# Antibody Fv variants against a thiamine-binding protein domain

The binder covers a mostly helical surface of its target, a thiamine-binding protein domain-containing protein. Two helices and their neighbouring residues present a mix of nonpolar and charged side chains to an antibody Fv. Every structure and binding outcome described here is computed rather than measured.

Target sequence: MVIADIAVMPLRPYKGEEEMYKVVDACIAEIEKSGLKCEIGAMSTTVEGDFDEVFELLKKVHKIPFNLGCERVITVARVDEKAGGLTIDEKLRNHR

Starting Fv: VH: QVQLVQSGAEVKKPGSSVKVSCKASGYTFTDRDISWVRQAPGQGLEWIGGIDPEKDETNYNAKFQGRVTITVDKSTTTAYMELSSLRSEDTAVYFCARTIEIHRTYLLNVWGQGTTVTVSS VL: DIQMTQSPSSLSASVGDRVTITCKASQSIGEAVAWYQQKPGKAPKFLIMADGLRFMGVPDRFSGSGSGTDFTLTISSLQPEDFATYFCQQGYSYPLTFGQGTKLEIK

The two are predicted to dock like this:
Amino acid sequence: MVIADIAVMPLRPYKGEEEMYKVVDACIAEIEKSGLKCEIGAMSTTVEGDFDEVFELLKKVHKIPFNLGCERVITVARVDEKAGGLTIDEKLRNHR
Amino acid sequence: QVQLVQSGAEVKKPGSSVKVSCKASGYTFTDRDISWVRQAPGQGLEWIGGIDPEKDETNYNAKFQGRVTITVDKSTTTAYMELSSLRSEDTAVYFCARTIEIHRTYLLNVWGQGTTVTVSS
Amino acid sequence: DIQMTQSPSSLSASVGDRVTITCKASQSIGEAVAWYQQKPGKAPKFLIMADGLRFMGVPDRFSGSGSGTDFTLTISSLQPEDFATYFCQQGYSYPLTFGQGTKLEIK
């Protein structure tokens, strides 16, 4: 089990800010439909899963803006892995 | 810009074969499947099959199994569809299209211009 | 194979009209439907999904809805460039299958 924090930033939206938000929302919906535990934040979406599952999701989500017609995308991901596994609840135990 | 450019129109006799090409550009060719779809005159759309260019794995509509072969050439970023034992009902426009999965739904987000195949005596 | 039954087969409408096209799947497929627009002599173009996700540049007057077996494409205020043939397609499982099409004509 690893935790990843994912933010997708389309750089060349066709029709400005409103269309950019629709692309970002499509990325978030893909994460929600992945079956992995996730928490949607203002700056990013956090996911929890097996290493390979998380990286397959990251690849999928990064490509969604291209699939919808964007020409350039920056994706930022931070991955937290502890030997033996890590969960969101374990990481946040002292702050919840 | 993602683009799929197909080979030109073909006129064929019954019993022969046709091979249609589909040149992909503007994306990493191995990232997405290519599907083939046909449209007979006055008819709807019919999915023929597809290929995963990374794994070189094909999937065919059972209607065409045994008559269709879909291949890729990674070095030229080109997909091919070969249909054998042609009949007059195979007269159609043949499209290649890029297959994607979004929200657990397979769909065809970019299409080639189509290749008209006419089968006549 | 999943059959997609589309209705109506043709439709006459005026600019500004609200138009509804329906598609019925032979089994429950969740929301796994895509809609395509095809103009004469051209390839189909991906338009919208049943969950409302549009391809970039598709106008807001196009909306998709439905779940299970019944799906709807709605054009809220018809424009001259919308006269075309529309197809639904299930993307739940292979083989991918399409509705028979709806030809939208100007009245």
């Amino acid at each position: 089990m690893v935790i990843a924090d994912i933010a997708v930033m389309p750089l060349r939206p066709y029709k400005g800010e409103e269309e950019m938000y629709k692309v970002v929302d499509a990325c978030i919906a893909e994460i929600e439909k992945s079956g992995l535990k996730c928490e949607i934040g203002a700056m990013s979406t956090t996911v929890e899963g097996d290493f390979d599952e998380v990286f397959e999701l990251l690849k999928k989500v990064h490509k969604i803006p291209f699939n919808l017609g964007c020409e350039r995308v920056i994706t930022v991901a931070r991955v937290d892995e502890k030997a033996g596994g890590l969960t969101i609840d374990e990481k946040l135990r002292n702050h919840r | 810009q993602v683009q799929l450019v197909q080979s030109g129109a073909e006129v064929k006799k019954p019993g022969s074969s046709v091979k249609v090409s589909c040149k992909a550009s503007g994306y990493t060719f191995t990232d997405r499947d290519i599907s083939w779809v046909r449209q007979a005159p006055g008819q709807g759309l019919e999915w023929i099959g597809g290929i995963d260019p990374e794994k070189d794995e094909t999937n065919y509509n059972a209607k065409f199994q045994g008559r269709v072969t879909i291949t890729v050439d990674k070095s030229t970023t080109t997909a091919y569809m070969e249909l054998s034992s042609l009949r007059s009902e195979d007269t159609a426009v043949y499209f290649c299209a890029r297959t994607i999965e979004i929200h657990r739904t397979y769909l065809l987000n970019v299409w080639g211009q189509g290749t008209t195949v006419t089968v006549s005596s | 194979d999943i059959q997609m039954t589309q209705s109506p087969s043709s439709l006459s409408a005026s600019v500004g009209d609200r138009v509804t096209i329906t598609c019925k799947a032979s089994q429950s497929i969740g929301e796994a439907v895509a809609w395509y627009q095809q103009k004469p002599g051209k390839a189909p173009k991906f338009l919208i999904m049943a969950d409302g996700l549009r391809f970039m540049g598709v106008p807001d007057r196009f909306s998709g809805s439905g779940s299970g077996t019944d799906f709807t494409l709605t054009i809220s205020s018809l424009q001259p460039e919308d006269f075309a043939t529309y197809f639904c397609q299930q993307g739940y499982s292979y083989p991918l299958t399409f509705g028979q099409g709806t030809k939208l004509e100007i009245k």

Numbering is sequential along each chain and follows no antibody scheme. Binder residues are marked heavy-chain or light-chain, and unmarked residues belong to the target. Each design is made from and compared with the parent sequence, meaning the best one so far.

Design 1. Heavy-chain E101I replaces a CDR-H3 glutamate that forms a salt bridge with K60. The substitution is predicted to be damaging. No reliable binding pose emerges, possibly because isoleucine cannot pair with the lysine's charge.

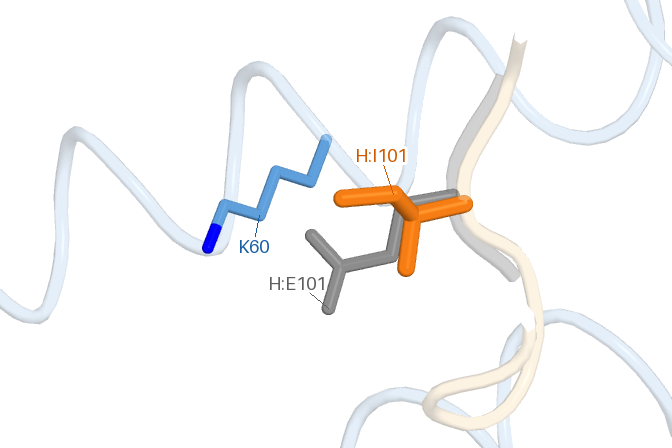
Heavy-chain E101I beside K60, with the old side chain gray, the new one orange and the target blue. Throughout, dashed lines are the polar contacts of just the one model drawn; the text counts only contacts that most of the models share.

Design 2. Heavy-chain I102L alters a CDR-H3 residue that only grazes E30, N67 and L68. The prediction is that this is damaging. The binder's placement becomes uncertain, and such light contacts do not explain why.

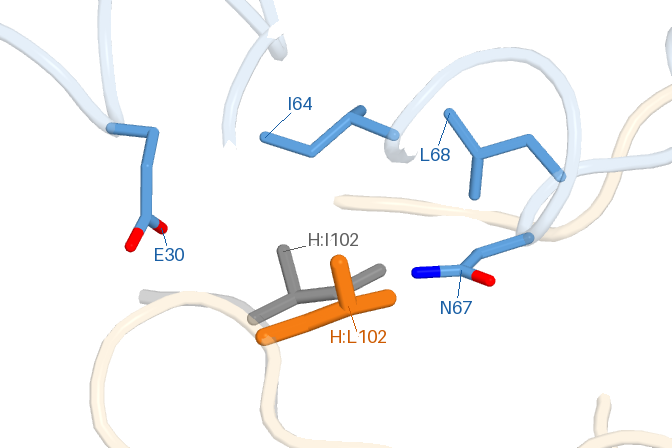
Heavy-chain I102L with E30, I64, N67 and L68.

Design 3. Heavy-chain H103I/R104T accompanies light-chain F55T. In CDR-H3, the histidine lies against A26, A29, E30 and K33 and hydrogen-bonds to the A26 backbone, while the arginine bonds to the K33 backbone. The CDR-L2 phenylalanine covers L68 and G69. Together the substitutions are predicted to be damaging, leaving no dependable pose. Lost ring packing may contribute, but no single change can be blamed.

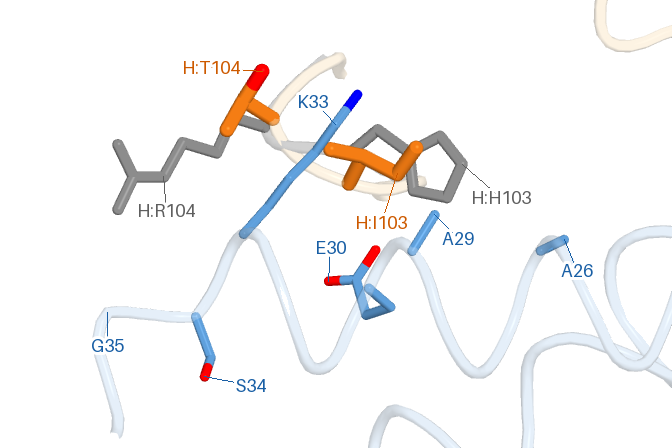
Heavy-chain H103I/R104T overlaid on the parent pose, near A26, A29, E30 and K33.

Design 4. Heavy-chain R104D/N109Y comes with light-chain M56S. The arginine and asparagine, both in CDR-H3, hydrogen-bond to the backbones of K33 and N67 respectively. The CDR-L2 methionine touches P13, Y14, E19, G69 and C70 and shares a backbone hydrogen bond with L68. This set is predicted to be damaging. The new contacts are uncertain, and the three effects cannot be separated here.

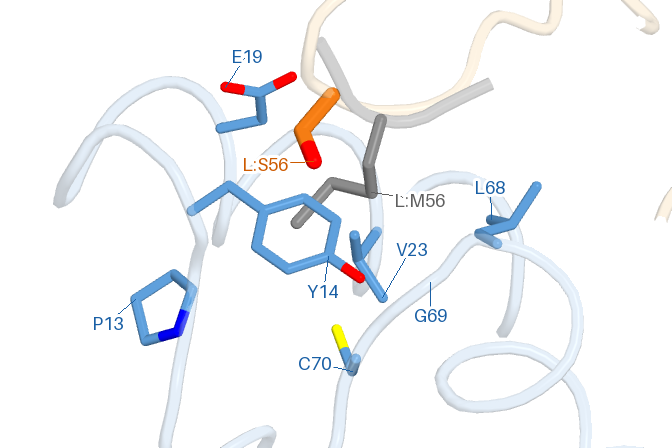
Light-chain M56S overlaid on the parent pose, near P13, Y14, E19, L68, G69 and C70.

Design 5. Light-chain F55W enlarges the ring resting on L68 and G69. Tryptophan is predicted to be damaging. The complex has no well-defined arrangement, perhaps because the double ring is too bulky here.

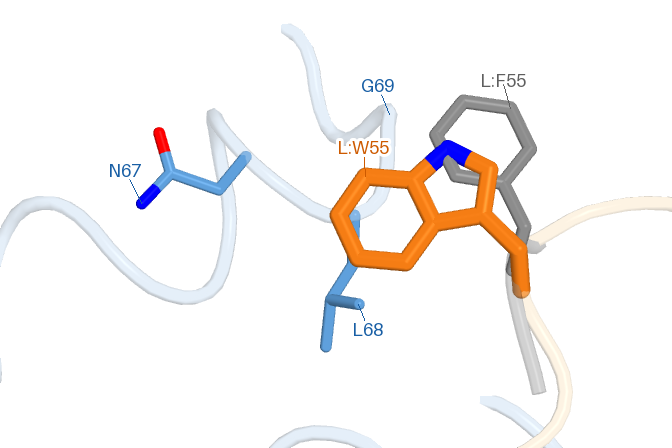
Light-chain F55W overlaid on the parent pose, beside N67, L68 and G69.

Design 6. Heavy-chain D31K/H103E and light-chain F55L change the CDR-H1 aspartate paired with K63, the histidine against A26, A29, E30 and K33, and the ring over L68 and G69. The combination is predicted to be damaging and cannot be placed reliably. Repulsion from K63 or E30 is plausible, as is poorer packing.

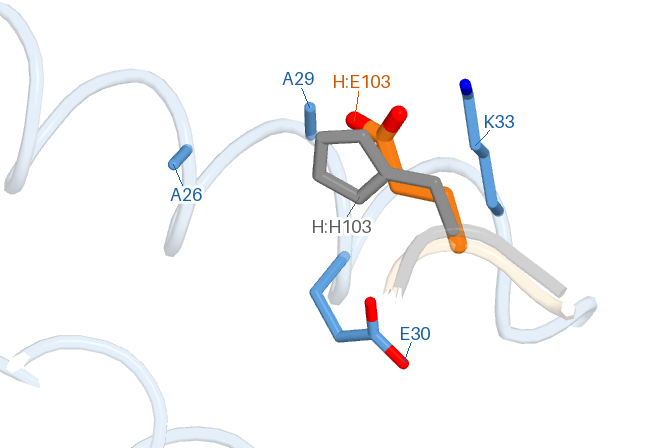
Heavy-chain H103E overlaid on the parent pose, with A26, A29, E30 and K33.

Design 7. Heavy-chain D31Y changes only the aspartate that forms the salt bridge with K63. It is predicted to be damaging. No trustworthy pose remains, which suggests that a neutral ring cannot stand in for the charge pair.

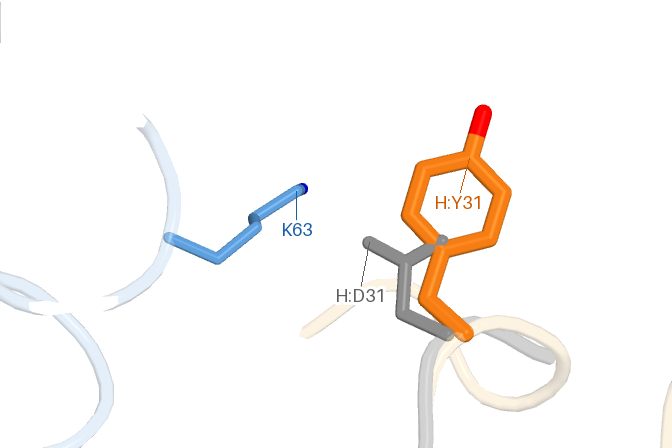
Heavy-chain D31Y overlaid on the parent pose, beside K63.

Design 8. Light-chain L53T replaces a CDR-L2 leucine lying against A26 and L68. Threonine here is predicted to be damaging. Its contacts are unresolved, but a hydroxyl probably suits this nonpolar patch poorly.

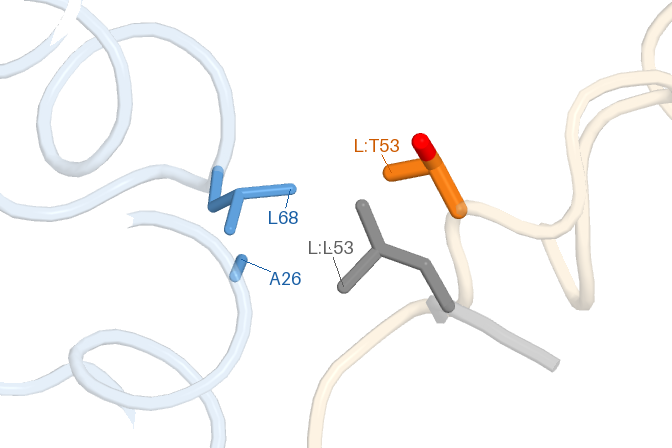
Light-chain L53T with A26 and L68.

Design 9. Light-chain F55Y adds a hydroxyl to the ring over L68 and G69. This is predicted to be tolerated, with no clear change, so the parent sequence stays. Tyrosine keeps both contacts, although light-chain M56 loses its contact with E19. A single six-membered ring seems to be the shape that fits.

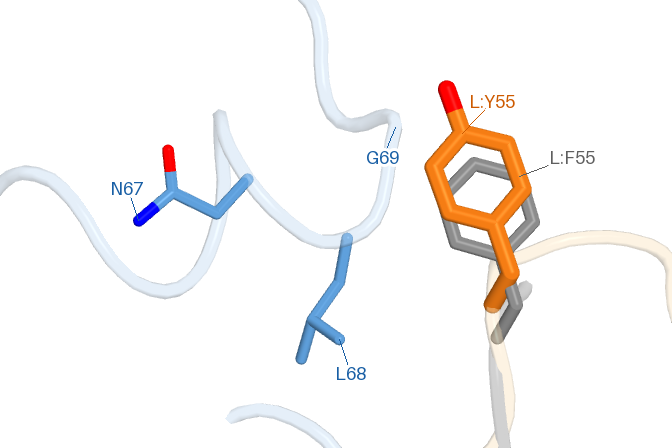
Light-chain F55Y with N67, L68 and G69.

Design 10. Heavy-chain H103F joins light-chain D51L/L53A. The histidine packs and hydrogen-bonds along the helix bearing A26 and E30, the leucine meets A26 and L68, and the CDR-L2 aspartate has no consistent target contact. The trio is predicted to be damaging, with no settled pose. Losing the histidine's side-chain hydrogen bond or the leucine's packing could matter, though neither is isolated.

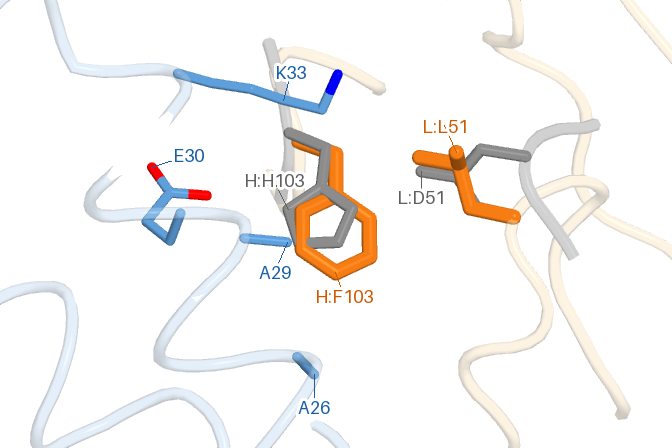
Heavy-chain H103F and light-chain D51L, with A26, A29, E30 and K33.

Design 11. Heavy-chain R32K keeps the charge of a CDR-H1 arginine that leans on K63. Lysine is predicted to be tolerated, faring about the same, and is not carried forward. It only brushes N67, so the arginine's packing appears to contribute little.

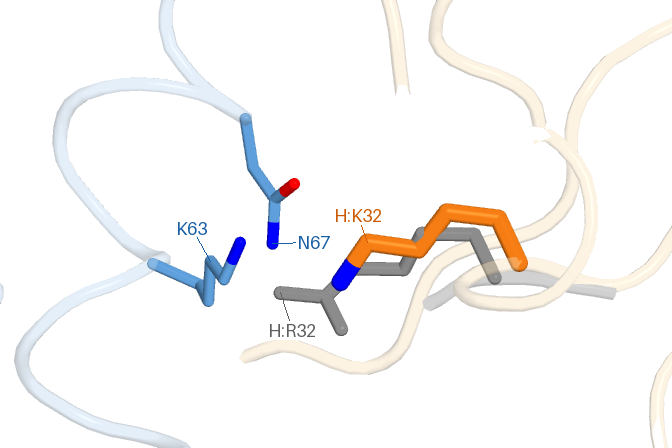
Heavy-chain R32K with K63 and N67.

Design 12. Heavy-chain N109H replaces the asparagine bonded to the N67 backbone. The exchange is predicted to be damaging. The binder is no longer placed with confidence, perhaps because a larger ring cannot reproduce the amide's hydrogen-bond geometry.

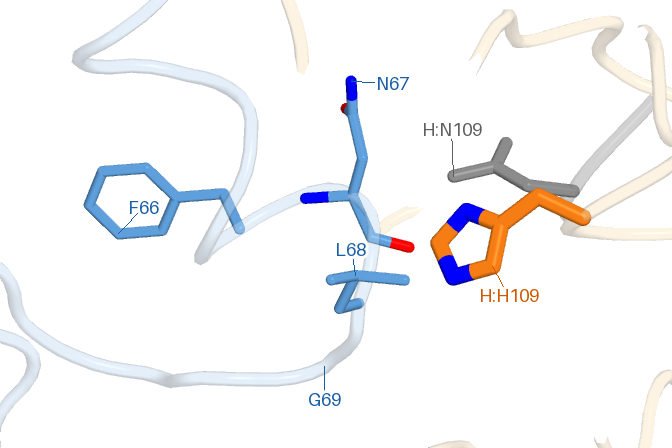
Heavy-chain N109H with F66, N67, L68 and G69.

Design 13. Heavy-chain R98I/N109R is combined with light-chain R54K. The CDR-H3 arginine lightly contacts F66 and N67, the asparagine bonds to the N67 backbone, and the CDR-L2 arginine sits near the like-charged K22. This design is predicted to be damaging and yields no reliable pose. Loss of the asparagine would fit design 12, but the other substitutions may contribute.

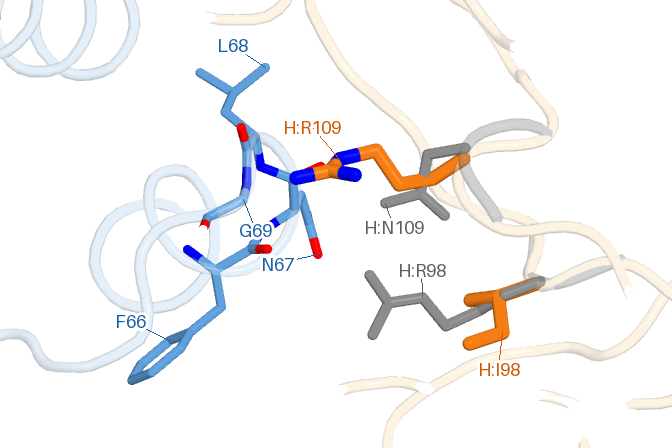
Heavy-chain R98I/N109R overlaid on the parent pose, near F66, N67, L68 and G69.

Design 14. Heavy-chain R32Y puts an aromatic ring in place of the arginine against K63. It is predicted to be advantageous, and this design becomes the parent sequence. Tyrosine both packs against N67 and hydrogen-bonds to it. Elsewhere, heavy-chain D31 gains a salt bridge with K59, and heavy-chain R98 a hydrogen bond to N67. A neutral ring with a polar tip probably suits this lysine-rich helix better than either arginine or lysine does.

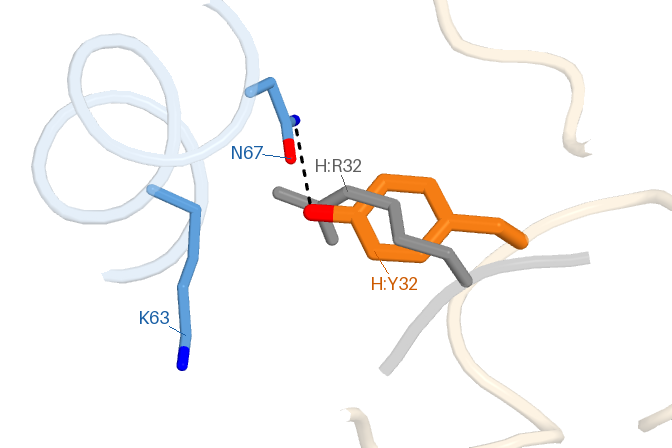
Heavy-chain R32Y with K63 and N67.

Design 15. Light-chain L53V shortens the side chain against A26 and L68. Valine is predicted to be advantageous and joins heavy-chain Y32 in the parent sequence. It keeps both contacts, and two salt bridges seen in the starting complex return: light-chain E31 with K33 and light-chain D60 with K22. The smaller residue may let the light chain settle more comfortably. Since valine and threonine are nearly the same shape, the contrast with design 8 points to a need for nonpolar character.

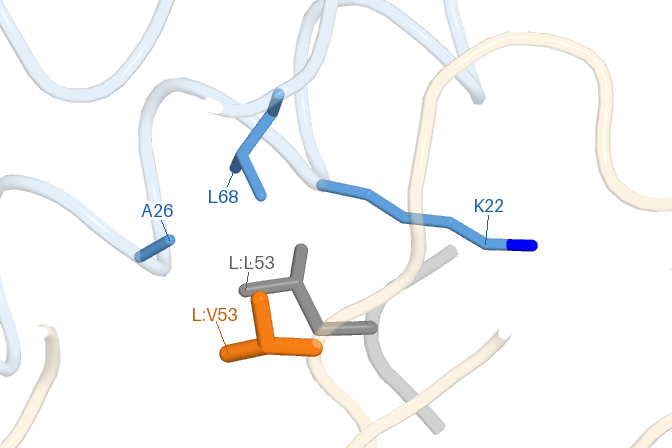
Light-chain L53V with K22, A26 and L68.

Design 16. Heavy-chain I100A/R104D is paired with light-chain M56S. The CDR-H3 isoleucine rests on N67, and the arginine bonds to the K33 backbone. The methionine touches Y14, E19, L68, G69 and C70, with a backbone hydrogen bond to L68. The set is predicted to be advantageous, and all three substitutions are kept. Alanine still meets N67, while aspartate just reaches K33. Serine hydrogen-bonds to K15 and retains the L68 backbone bond and G69 contact. Heavy-chain D31 gains packing and a salt bridge with K63, and the heavy-chain E101 backbone bonds to N67. Hydrogen bonds from heavy-chain R98 to N67 and light-chain G57 to E19 are lost. Smaller side chains may let the loops seat better, though none earns individual credit. Design 4 shares two of these substitutions, which casts suspicion on its heavy-chain N109Y, but it also lacks the alanine and has a different parent sequence.

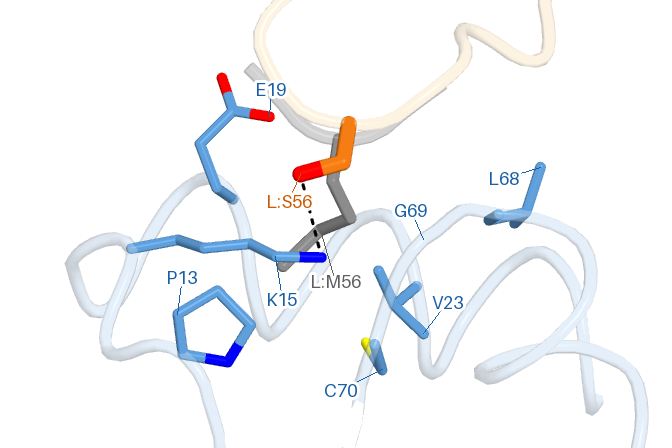
Light-chain M56S with K15, E19, L68, G69 and C70.

Design 16 is the best overall, carrying heavy-chain R32Y/I100A/R104D and light-chain L53V/M56S. Its predicted advantage over the starting Fv is large, and its interface is modelled with confidence.

Final Fv: VH: QVQLVQSGAEVKKPGSSVKVSCKASGYTFTDYDISWVRQAPGQGLEWIGGIDPEKDETNYNAKFQGRVTITVDKSTTTAYMELSSLRSEDTAVYFCARTAEIHDTYLLNVWGQGTTVTVSS VL: DIQMTQSPSSLSASVGDRVTITCKASQSIGEAVAWYQQKPGKAPKFLIMADGVRFSGVPDRFSGSGSGTDFTLTISSLQPEDFATYFCQQGYSYPLTFGQGTKLEIK

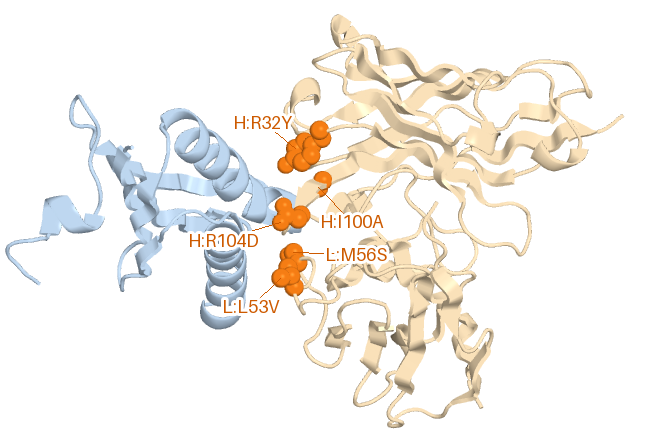
The whole final complex, with the target pale blue, the binder pale orange and side chains that differ from the start as orange spheres.

The predictions favor a binder centred on N67 and L68. Around N67, that means tyrosine at heavy-chain 32 and a compact amide at heavy-chain 109, with alanine sufficient at heavy-chain 100 in the final combination. Around L68, it means isoleucine at heavy-chain 102, a small nonpolar valine at light-chain 53, phenylalanine or tyrosine at light-chain 55, and a backbone hydrogen bond from light-chain 56. Heavy-chain H103 covers the other helix and is worth keeping, although it is never varied alone.

At the lysine-rich rim, the predictions favor acidic residues at heavy-chain 31 and 101, while light-chain E31 and D60 supply further modelled salt bridges. They argue against replacing those heavy-chain acids with bulky neutral residues, and against leucine at heavy-chain 102, larger residues at heavy-chain 109, a polar threonine at light-chain 53 and tryptophan at light-chain 55.